# Design review of an antibody Fv against a BrnT family toxin

The target was a bacterial BrnT family toxin: MDCEFDPQKSAINKEKHGIDFIEAQQLWQDITALEVPARSETEERYALIAFYNCKIWTVIFTRREGKIRIISCRRARDGEKKAYHNS

The starting Fv, with heavy (HC) and light (LC) chains each numbered sequentially, was: VH: EVQLVQSGAEVKKPGESLKISCKGSGYTFANYWIAWVRQMPGKGLEWMGMIRPRYSATRYSPSFQGQVTISADKSITTAYLQWSSLKASDTAMYYCARLGGKSKLAFDYWGQGTLVTVSS VL: DIVMTQTPLSSPVTLGQPASISCRSSQSLLSYNGDEELSWLQQRPGQPPRLLIYKASNRFSGVPDRFSGSGAGTDFTLKISRVEAEDVGVYYCMQLRQAPYTFGGGTKVEIK

The two are predicted to dock like this:
Amino acid sequence: MDCEFDPQKSAINKEKHGIDFIEAQQLWQDITALEVPARSETEERYALIAFYNCKIWTVIFTRREGKIRIISCRRARDGEKKAYHNS
Amino acid sequence: EVQLVQSGAEVKKPGESLKISCKGSGYTFANYWIAWVRQMPGKGLEWMGMIRPRYSATRYSPSFQGQVTISADKSITTAYLQWSSLKASDTAMYYCARLGGKSKLAFDYWGQGTLVTVSS
Amino acid sequence: DIVMTQTPLSSPVTLGQPASISCRSSQSLLSYNGDEELSWLQQRPGQPPRLLIYKASNRFSGVPDRFSGSGAGTDFTLKISRVEAEDVGVYYCMQLRQAPYTFGGGTKVEIK
Repeated sequence: MDCEFDPQKSAINKEKHGIDFIEAQQLWQDITALEVPARSETEERYALIAFYNCKIWTVIFTRREGKIRIISCRRARDGEKKAYHNS
Repeated sequence: EVQLVQSGAEVKKPGESLKISCKGSGYTFANYWIAWVRQMPGKGLEWMGMIRPRYSATRYSPSFQGQVTISADKSITTAYLQWSSLKASDTAMYYCARLGGKSKLAFDYWGQGTLVTVSS
Repeated sequence: DIVMTQTPLSSPVTLGQPASISCRSSQSLLSYNGDEELSWLQQRPGQPPRLLIYKASNRFSGVPDRFSGSGAGTDFTLKISRVEAEDVGVYYCMQLRQAPYTFGGGTKVEIK
């Protein structure tokens, strides 16, 4: 998987949510991961809802020039967990 | 109807390159993992790896990591298995298979197979 | 790696009689959501594999009800209640619990 991200945002995400964007790439290893559109006024964004390290996470990302650009990663909300389990 | 149609049989010599294909139809190709499975003559099945075309996400079996390249072209709904330099031990039947969704998680549809023969 | 061990290697069966195939895994196949991630495949002579059973006990679409799967954890069984001529072939179990995904060695069902 060809992936990119802002290293400073990755570090901030680690402090805030307990996961950096290197580790967040593991979410794409969940063979049952759910992708949904994410709201954005400026660009197309997507959410991947996936299981990792005994927890369900949501990573927000875009696609640019054939690459995945990670924007943020956090614990999944209750509605996202329900969608993941019901997919 | 879901179909996976593979490219035809190949006869090659050691050291040659090869790229075989698996064309999917009847479903949203980009959303499903496609795996490659090897069956050596008279032997069982071996999972080589798989790709999810939407993300170009790949997973390889450690036994095949670095030995083959798995890729996909979403625009023609085709997955590929590729060798840069074939060996006689690569002689086998190669299948592609689709991984079903979470509710029916299994390799639910299989291609017809591509026989690859590598002989000096 | 999860090792999958199938028994027997060969199962000669009289037409109309039952067959039973065992699959044992070296680790539990139970997923975090309660599913047993074990599949059964059939490979008829000269044909690709086809899915019979997913999640240990669910028949795939178009699979006759004479095929049934059972088991949990590390022990799984495929049963054919009345073997027909078209059931000749090799049967494989497969785990999807963790990569690398692995198959059992296969069980050949044949008519004696």

All structures and outcomes were computed rather than measured, with each effect judged by comparing predicted interfaces.

## The target's C-terminal end and the W28 patch

The first mutant, HC K102V with LC Y32N, ranked worse than the starting design, which remained the incumbent. HC K102 had rested against target T32 and S87, while LC Y32 had covered target Y84 and H85 and hydrogen-bonded to Y84. The shorter replacements may have fallen out of reach, but the mutant could not be placed reliably, and neither edit was tested alone.

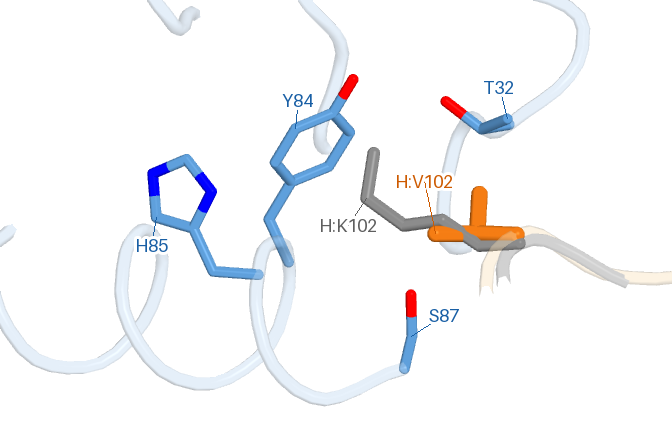
HC K102V overlaid on the incumbent's pose near target T32, Y84, H85 and S87, with the old side chain gray, the new one orange and target residues blue. Here and below, any dashes link polar atoms that lie close in one sampled model; the text follows the consensus of the predictions, so the two can differ.

HC Y55R with HC S56I was predicted to be damaging. The tyrosine had lain against target W28, F61 and I68 and hydrogen-bonded to target E35, whereas the serine only grazed target M1. No dependable pose emerged. Arginine plausibly suited this hydrophobic patch poorly, although the bulkier isoleucine could also have mattered.

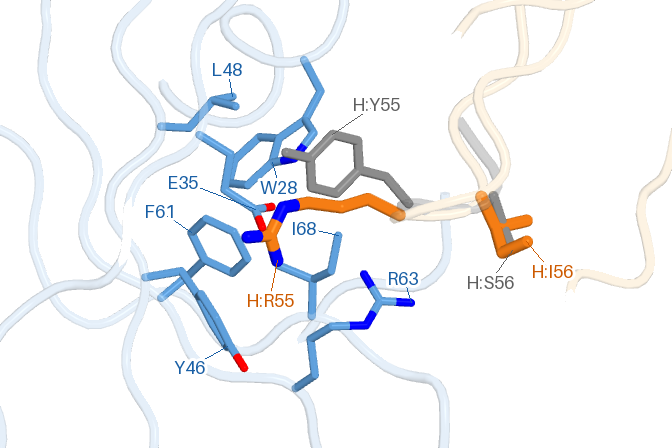
HC Y55R and HC S56I overlaid on the incumbent's pose near target W28, E35, F61 and I68.

HC Y55W was predicted to be tolerated, ranking about level with the incumbent, which was kept. Tryptophan preserved the target W28 contact and E35 hydrogen bond, and met target L48 in place of F61 and I68. Elsewhere, gains at target I31 and H85 came with the loss of LC Y32's hold on target Y84. An aromatic ring with a hydrogen-bond donor seemed to be the useful feature.

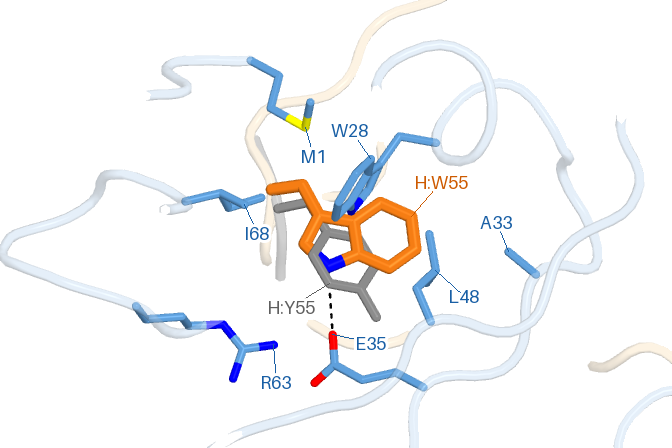
HC Y55W among target W28, E35, L48 and I68.

HC S103R improved predicted binding and was carried forward. This CDR-H3 serine had made no consistent target contact, and the arginine just reached target S87. A long, positive side chain might suit the target's C-terminal carboxylate, but so faint a contact did not establish the cause.

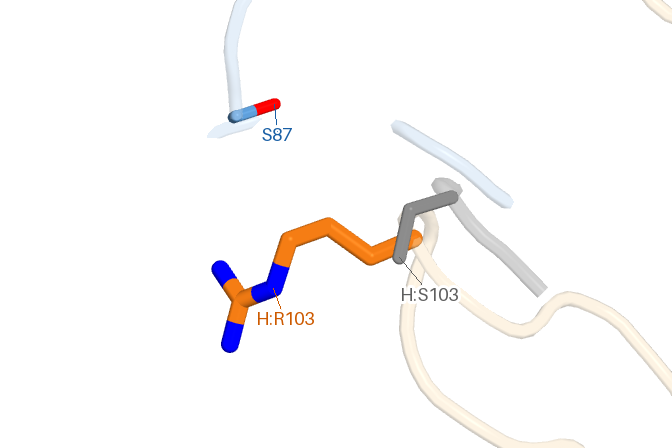
HC S103R beside target S87.

## Around target I31 and T32

HC L105V ranked far worse than the new incumbent. The CDR-H3 leucine had leaned on target T32, and the mutant had no trustworthy pose. Valine is also hydrophobic but is shorter and branches nearer the backbone, so reach and shape probably mattered.

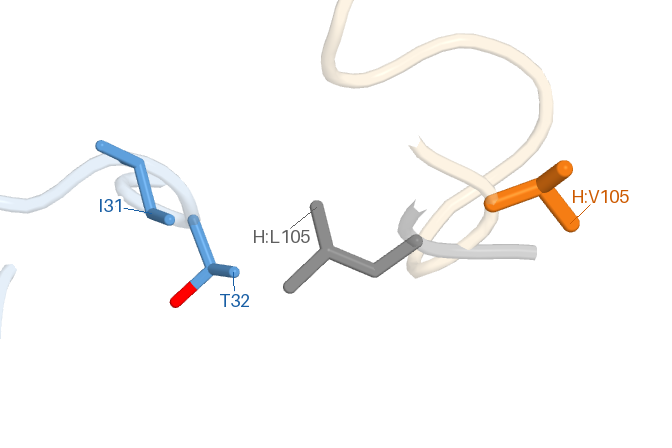
HC L105V overlaid on the incumbent's pose beside target I31 and T32.

With HC A57F, the Fv was predicted to bind more weakly. Alanine had brushed target M1 and W28, but phenylalanine found no stable partner. Hydrogen bonds from the HC S56 and T58 backbones to target M1 and Q29 also disappeared, suggesting that the ring disturbed the close approach of CDR-H2.

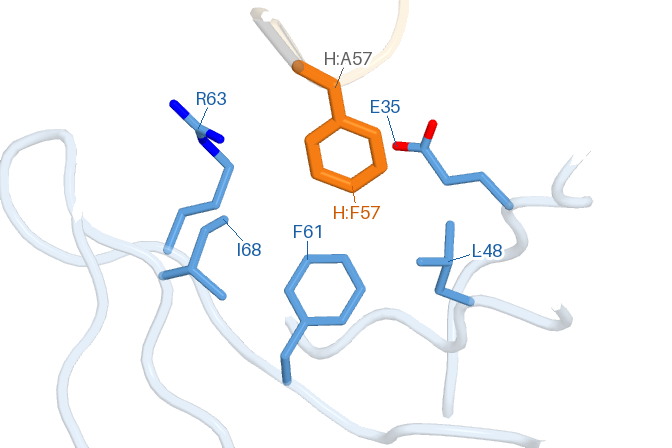
HC A57F near target E35, L48, F61, R63 and I68, with the incumbent overlaid on the mutant's pose.

Combining HC L99K with LC Y32R greatly reduced predicted binding. In the incumbent, the leucine sat against target I31 and the tyrosine against target F51. The mutant could not be positioned with confidence, perhaps because both edits brought charge to nonpolar contacts.

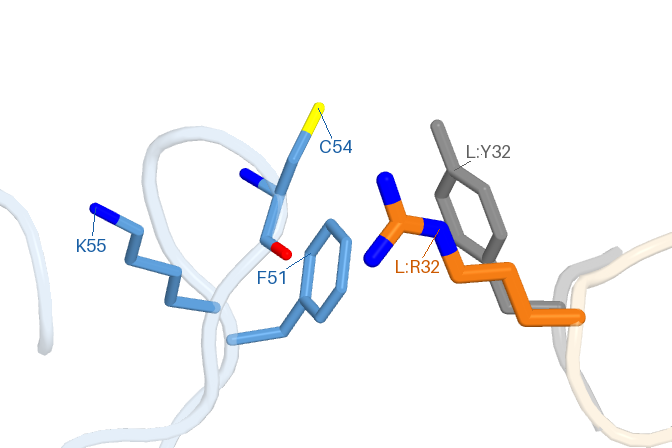
LC Y32R overlaid on the incumbent's pose near target F51, C54 and K55.

HC L99R alone was predicted to be severely damaging. Replacing the leucine that met target I31 was enough to leave the pose uncertain. The likely cost was burying a large, charged group against a hydrocarbon side chain that could not compensate for it.

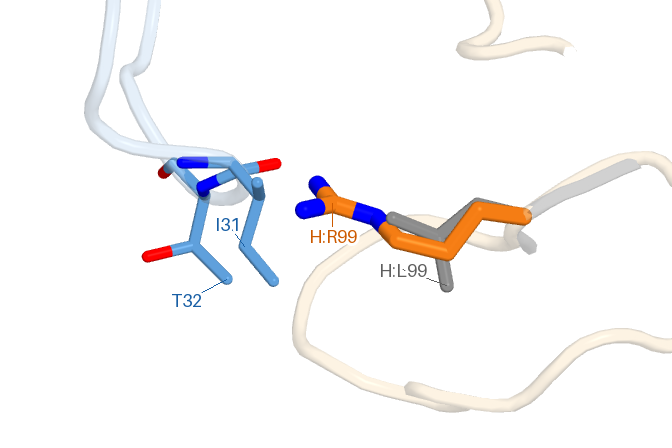
HC L99R overlaid on the incumbent's pose beside target I31 and T32.

HC L105H ranked far worse. No reliable arrangement replaced the leucine's contact with target T32. Since both a smaller aliphatic residue and a flat, polar ring fared badly, the site appeared to need leucine's shape as well as its nonpolar character.

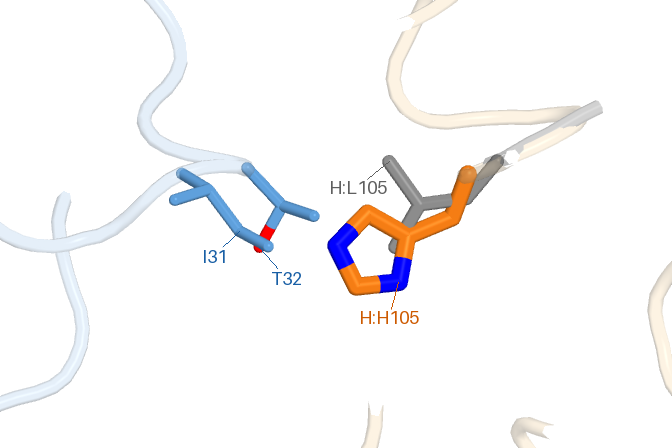
HC L105H overlaid on the incumbent's pose beside target I31 and T32.

## CDR-L1 and the heavy-chain loops

Predicted binding was reduced by LC Y32G. The ring's contact with target F51 gave way to a glancing one with target C54, and the Fv shifted. CDR-H2 lost its contact with target I68 and its hydrogen bonds to target M1 and Q29, so the light-chain ring may have helped orient the whole binder.

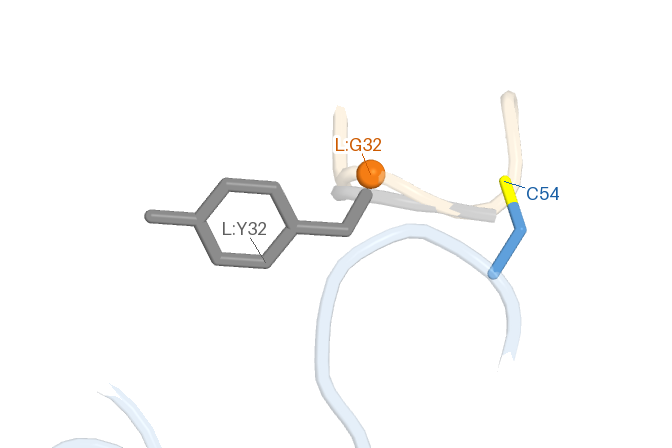
LC Y32G near target C54, with the incumbent overlaid on the mutant's pose.

The mutant carrying HC S56D and HC L99G was predicted to bind much more weakly. The serine had shared a backbone hydrogen bond with target M1, and the leucine had covered target I31. Glycine removed that nonpolar cover, but without a credible pose or single edits, the aspartate's share was unclear.

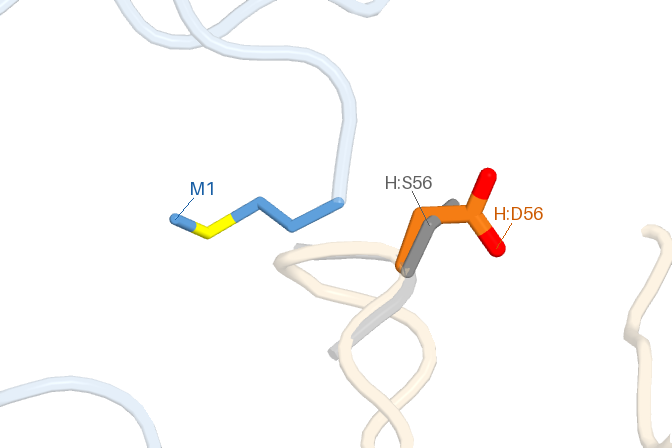
HC S56D overlaid on the incumbent's pose beside target M1.

Pairing HC S56G with HC L99G ranked far worse too. The same target M1 and I31 contacts were at stake, and the pose was again unresolved. Given the HC L99R result, the missing leucine was the simplest explanation, though a more flexible CDR-H2 could have contributed.

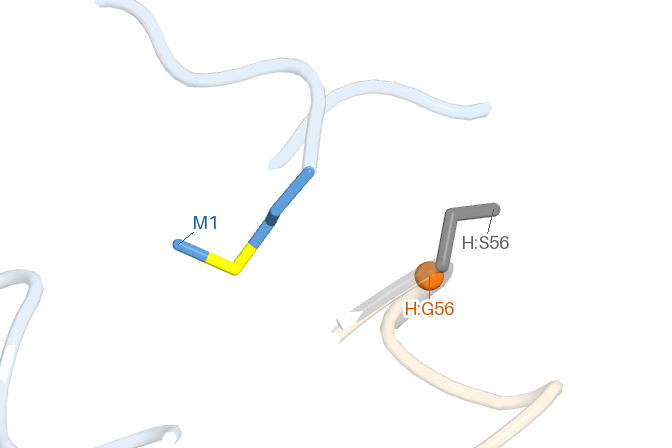
HC S56G overlaid on the incumbent's pose beside target M1.

HC R54D with HC K102L was predicted to be highly damaging. The arginine had been close to the like charge of target R63, while the lysine had touched target T32 and S87 and hydrogen-bonded to the target Y84 backbone. The mutant's placement was uncertain. Any relief of repulsion may have been outweighed by losing the lysine's donor or putting an acid near target E35.

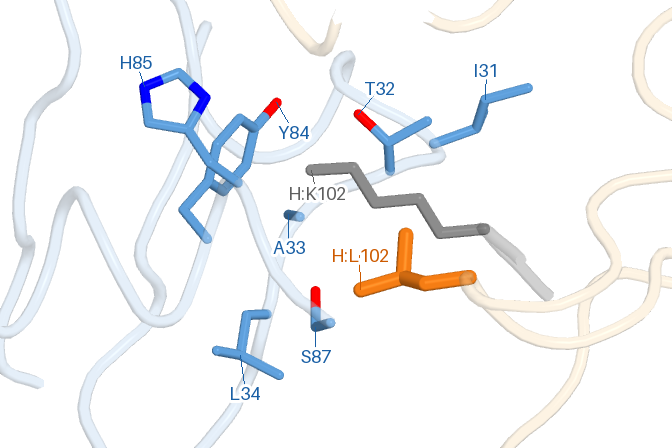
HC K102L among target T32, Y84, H85 and S87.

Predicted binding fell sharply with HC L105N and LC L96F. The heavy-chain leucine had pressed on target T32, and the light-chain leucine had skimmed target I31. No convincing pose was found. The result matched the other HC L105 substitutions, although crowding by phenylalanine could not be excluded.

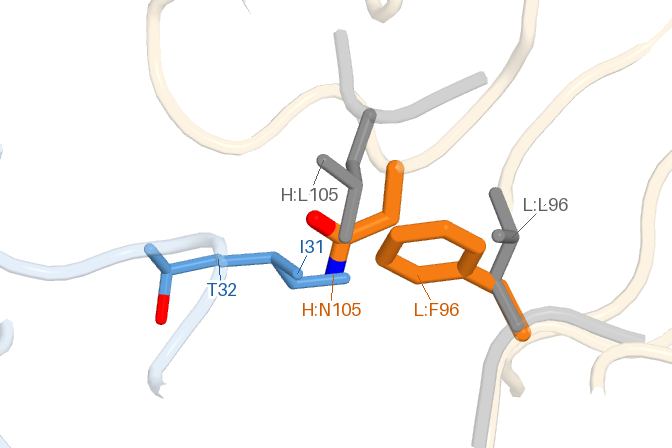
HC L105N and LC L96F overlaid on the incumbent's pose beside target I31 and T32.

## CDR-L1 between target T32 and Y84

LC E37R was predicted to be advantageous and joined HC S103R in the incumbent. Glutamate had lacked a consistent target contact, whereas arginine lightly touched target I31 and T32. LC L96 also settled against target I31, while HC K102 stopped leaning on target S87. Greater reach or the reversed charge might have helped, but the contacts did not distinguish them.

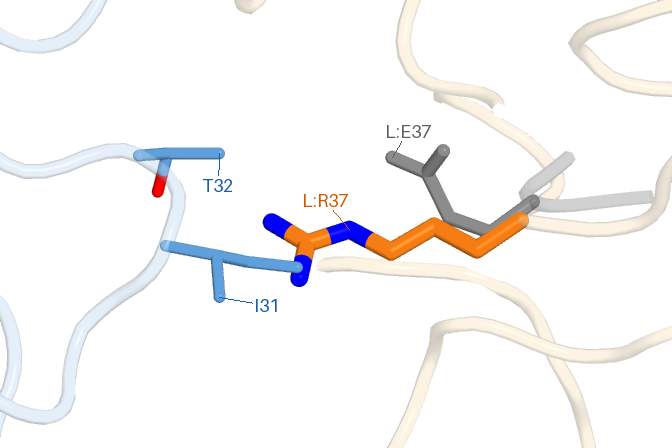
LC E37R beside target I31 and T32.

LC Y32H with LC N33L ranked far better, and both edits were carried forward. Histidine kept the tyrosine's contacts with target F51 and Y84, including the Y84 hydrogen bond, but gave up target T32 and H85. Where asparagine had only grazed target H85, leucine nestled against target T32, Y84 and H85. This closer fit apparently outweighed the loss of the HC M50 and LC L96 contacts with target I31 and the HC R59 hydrogen bond to target Q29.

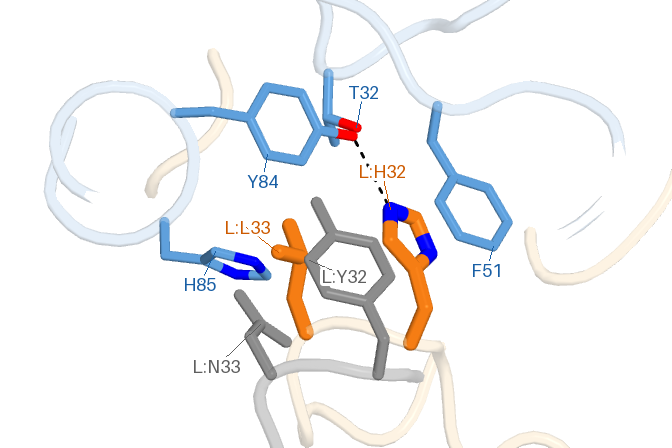
LC Y32H and LC N33L among target T32, F51, Y84 and H85.

The reversion LC H32Y reduced predicted binding, so histidine stayed. Tyrosine retained the target F51 and Y84 contacts and even added hydrogen bonds to target D30 and T32, so the contacts did not explain the result. The comparison did isolate a benefit from histidine alongside LC L33, possibly because its smaller ring fitted better there.

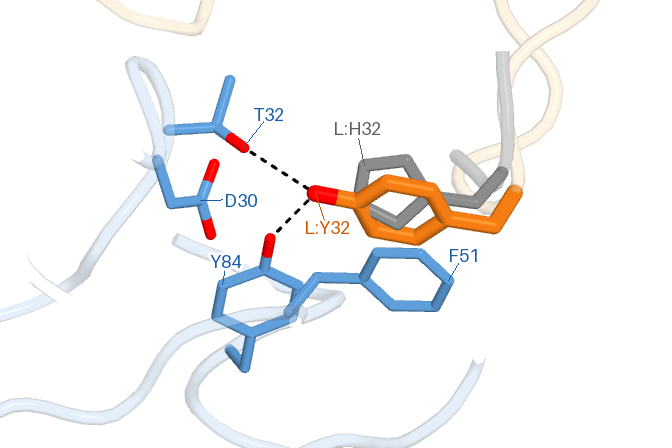
LC H32Y among target D30, T32, F51 and Y84.

## The interface as a whole

The best design carried HC S103R and LC Y32H, N33L and E37R, ranked far better than the start, and had a confidently predicted interface: VH: EVQLVQSGAEVKKPGESLKISCKGSGYTFANYWIAWVRQMPGKGLEWMGMIRPRYSATRYSPSFQGQVTISADKSITTAYLQWSSLKASDTAMYYCARLGGKRKLAFDYWGQGTLVTVSS VL: DIVMTQTPLSSPVTLGQPASISCRSSQSLLSHLGDERLSWLQQRPGQPPRLLIYKASNRFSGVPDRFSGSGAGTDFTLKISRVEAEDVGVYYCMQLRQAPYTFGGGTKVEIK

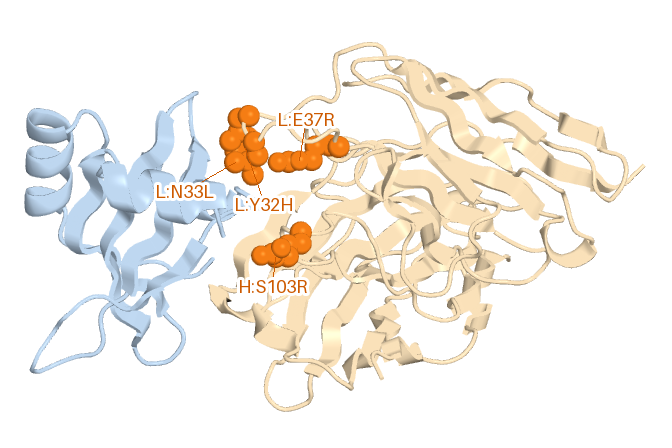
The whole final complex, with the target pale blue, the binder pale orange and the side chains that differ from the start as orange spheres.

The predictions favored a nonpolar center around target I31 and T32, formed by HC W33, L99 and L105. Every mutant that replaced either leucine ranked far worse. At the target's W28 patch, they favored an aromatic donor, tyrosine or tryptophan, at HC 55, and a small residue at HC 57 that let the CDR-H2 backbone reach target M1 and Q29. HC R54, which formed a salt bridge with target E35 in the best design, and HC K102 looked worth keeping, though both were changed only in pairs.

Around target F51, Y84 and H85, the preferred combination was histidine at LC 32 with leucine at LC 33, and arginine was favored at the lightly contacting HC 103 and LC 37. The predictions argued against charge at HC 99, shorter or polar residues at HC 105, bulk at HC 57 and removal of the ring at LC 32.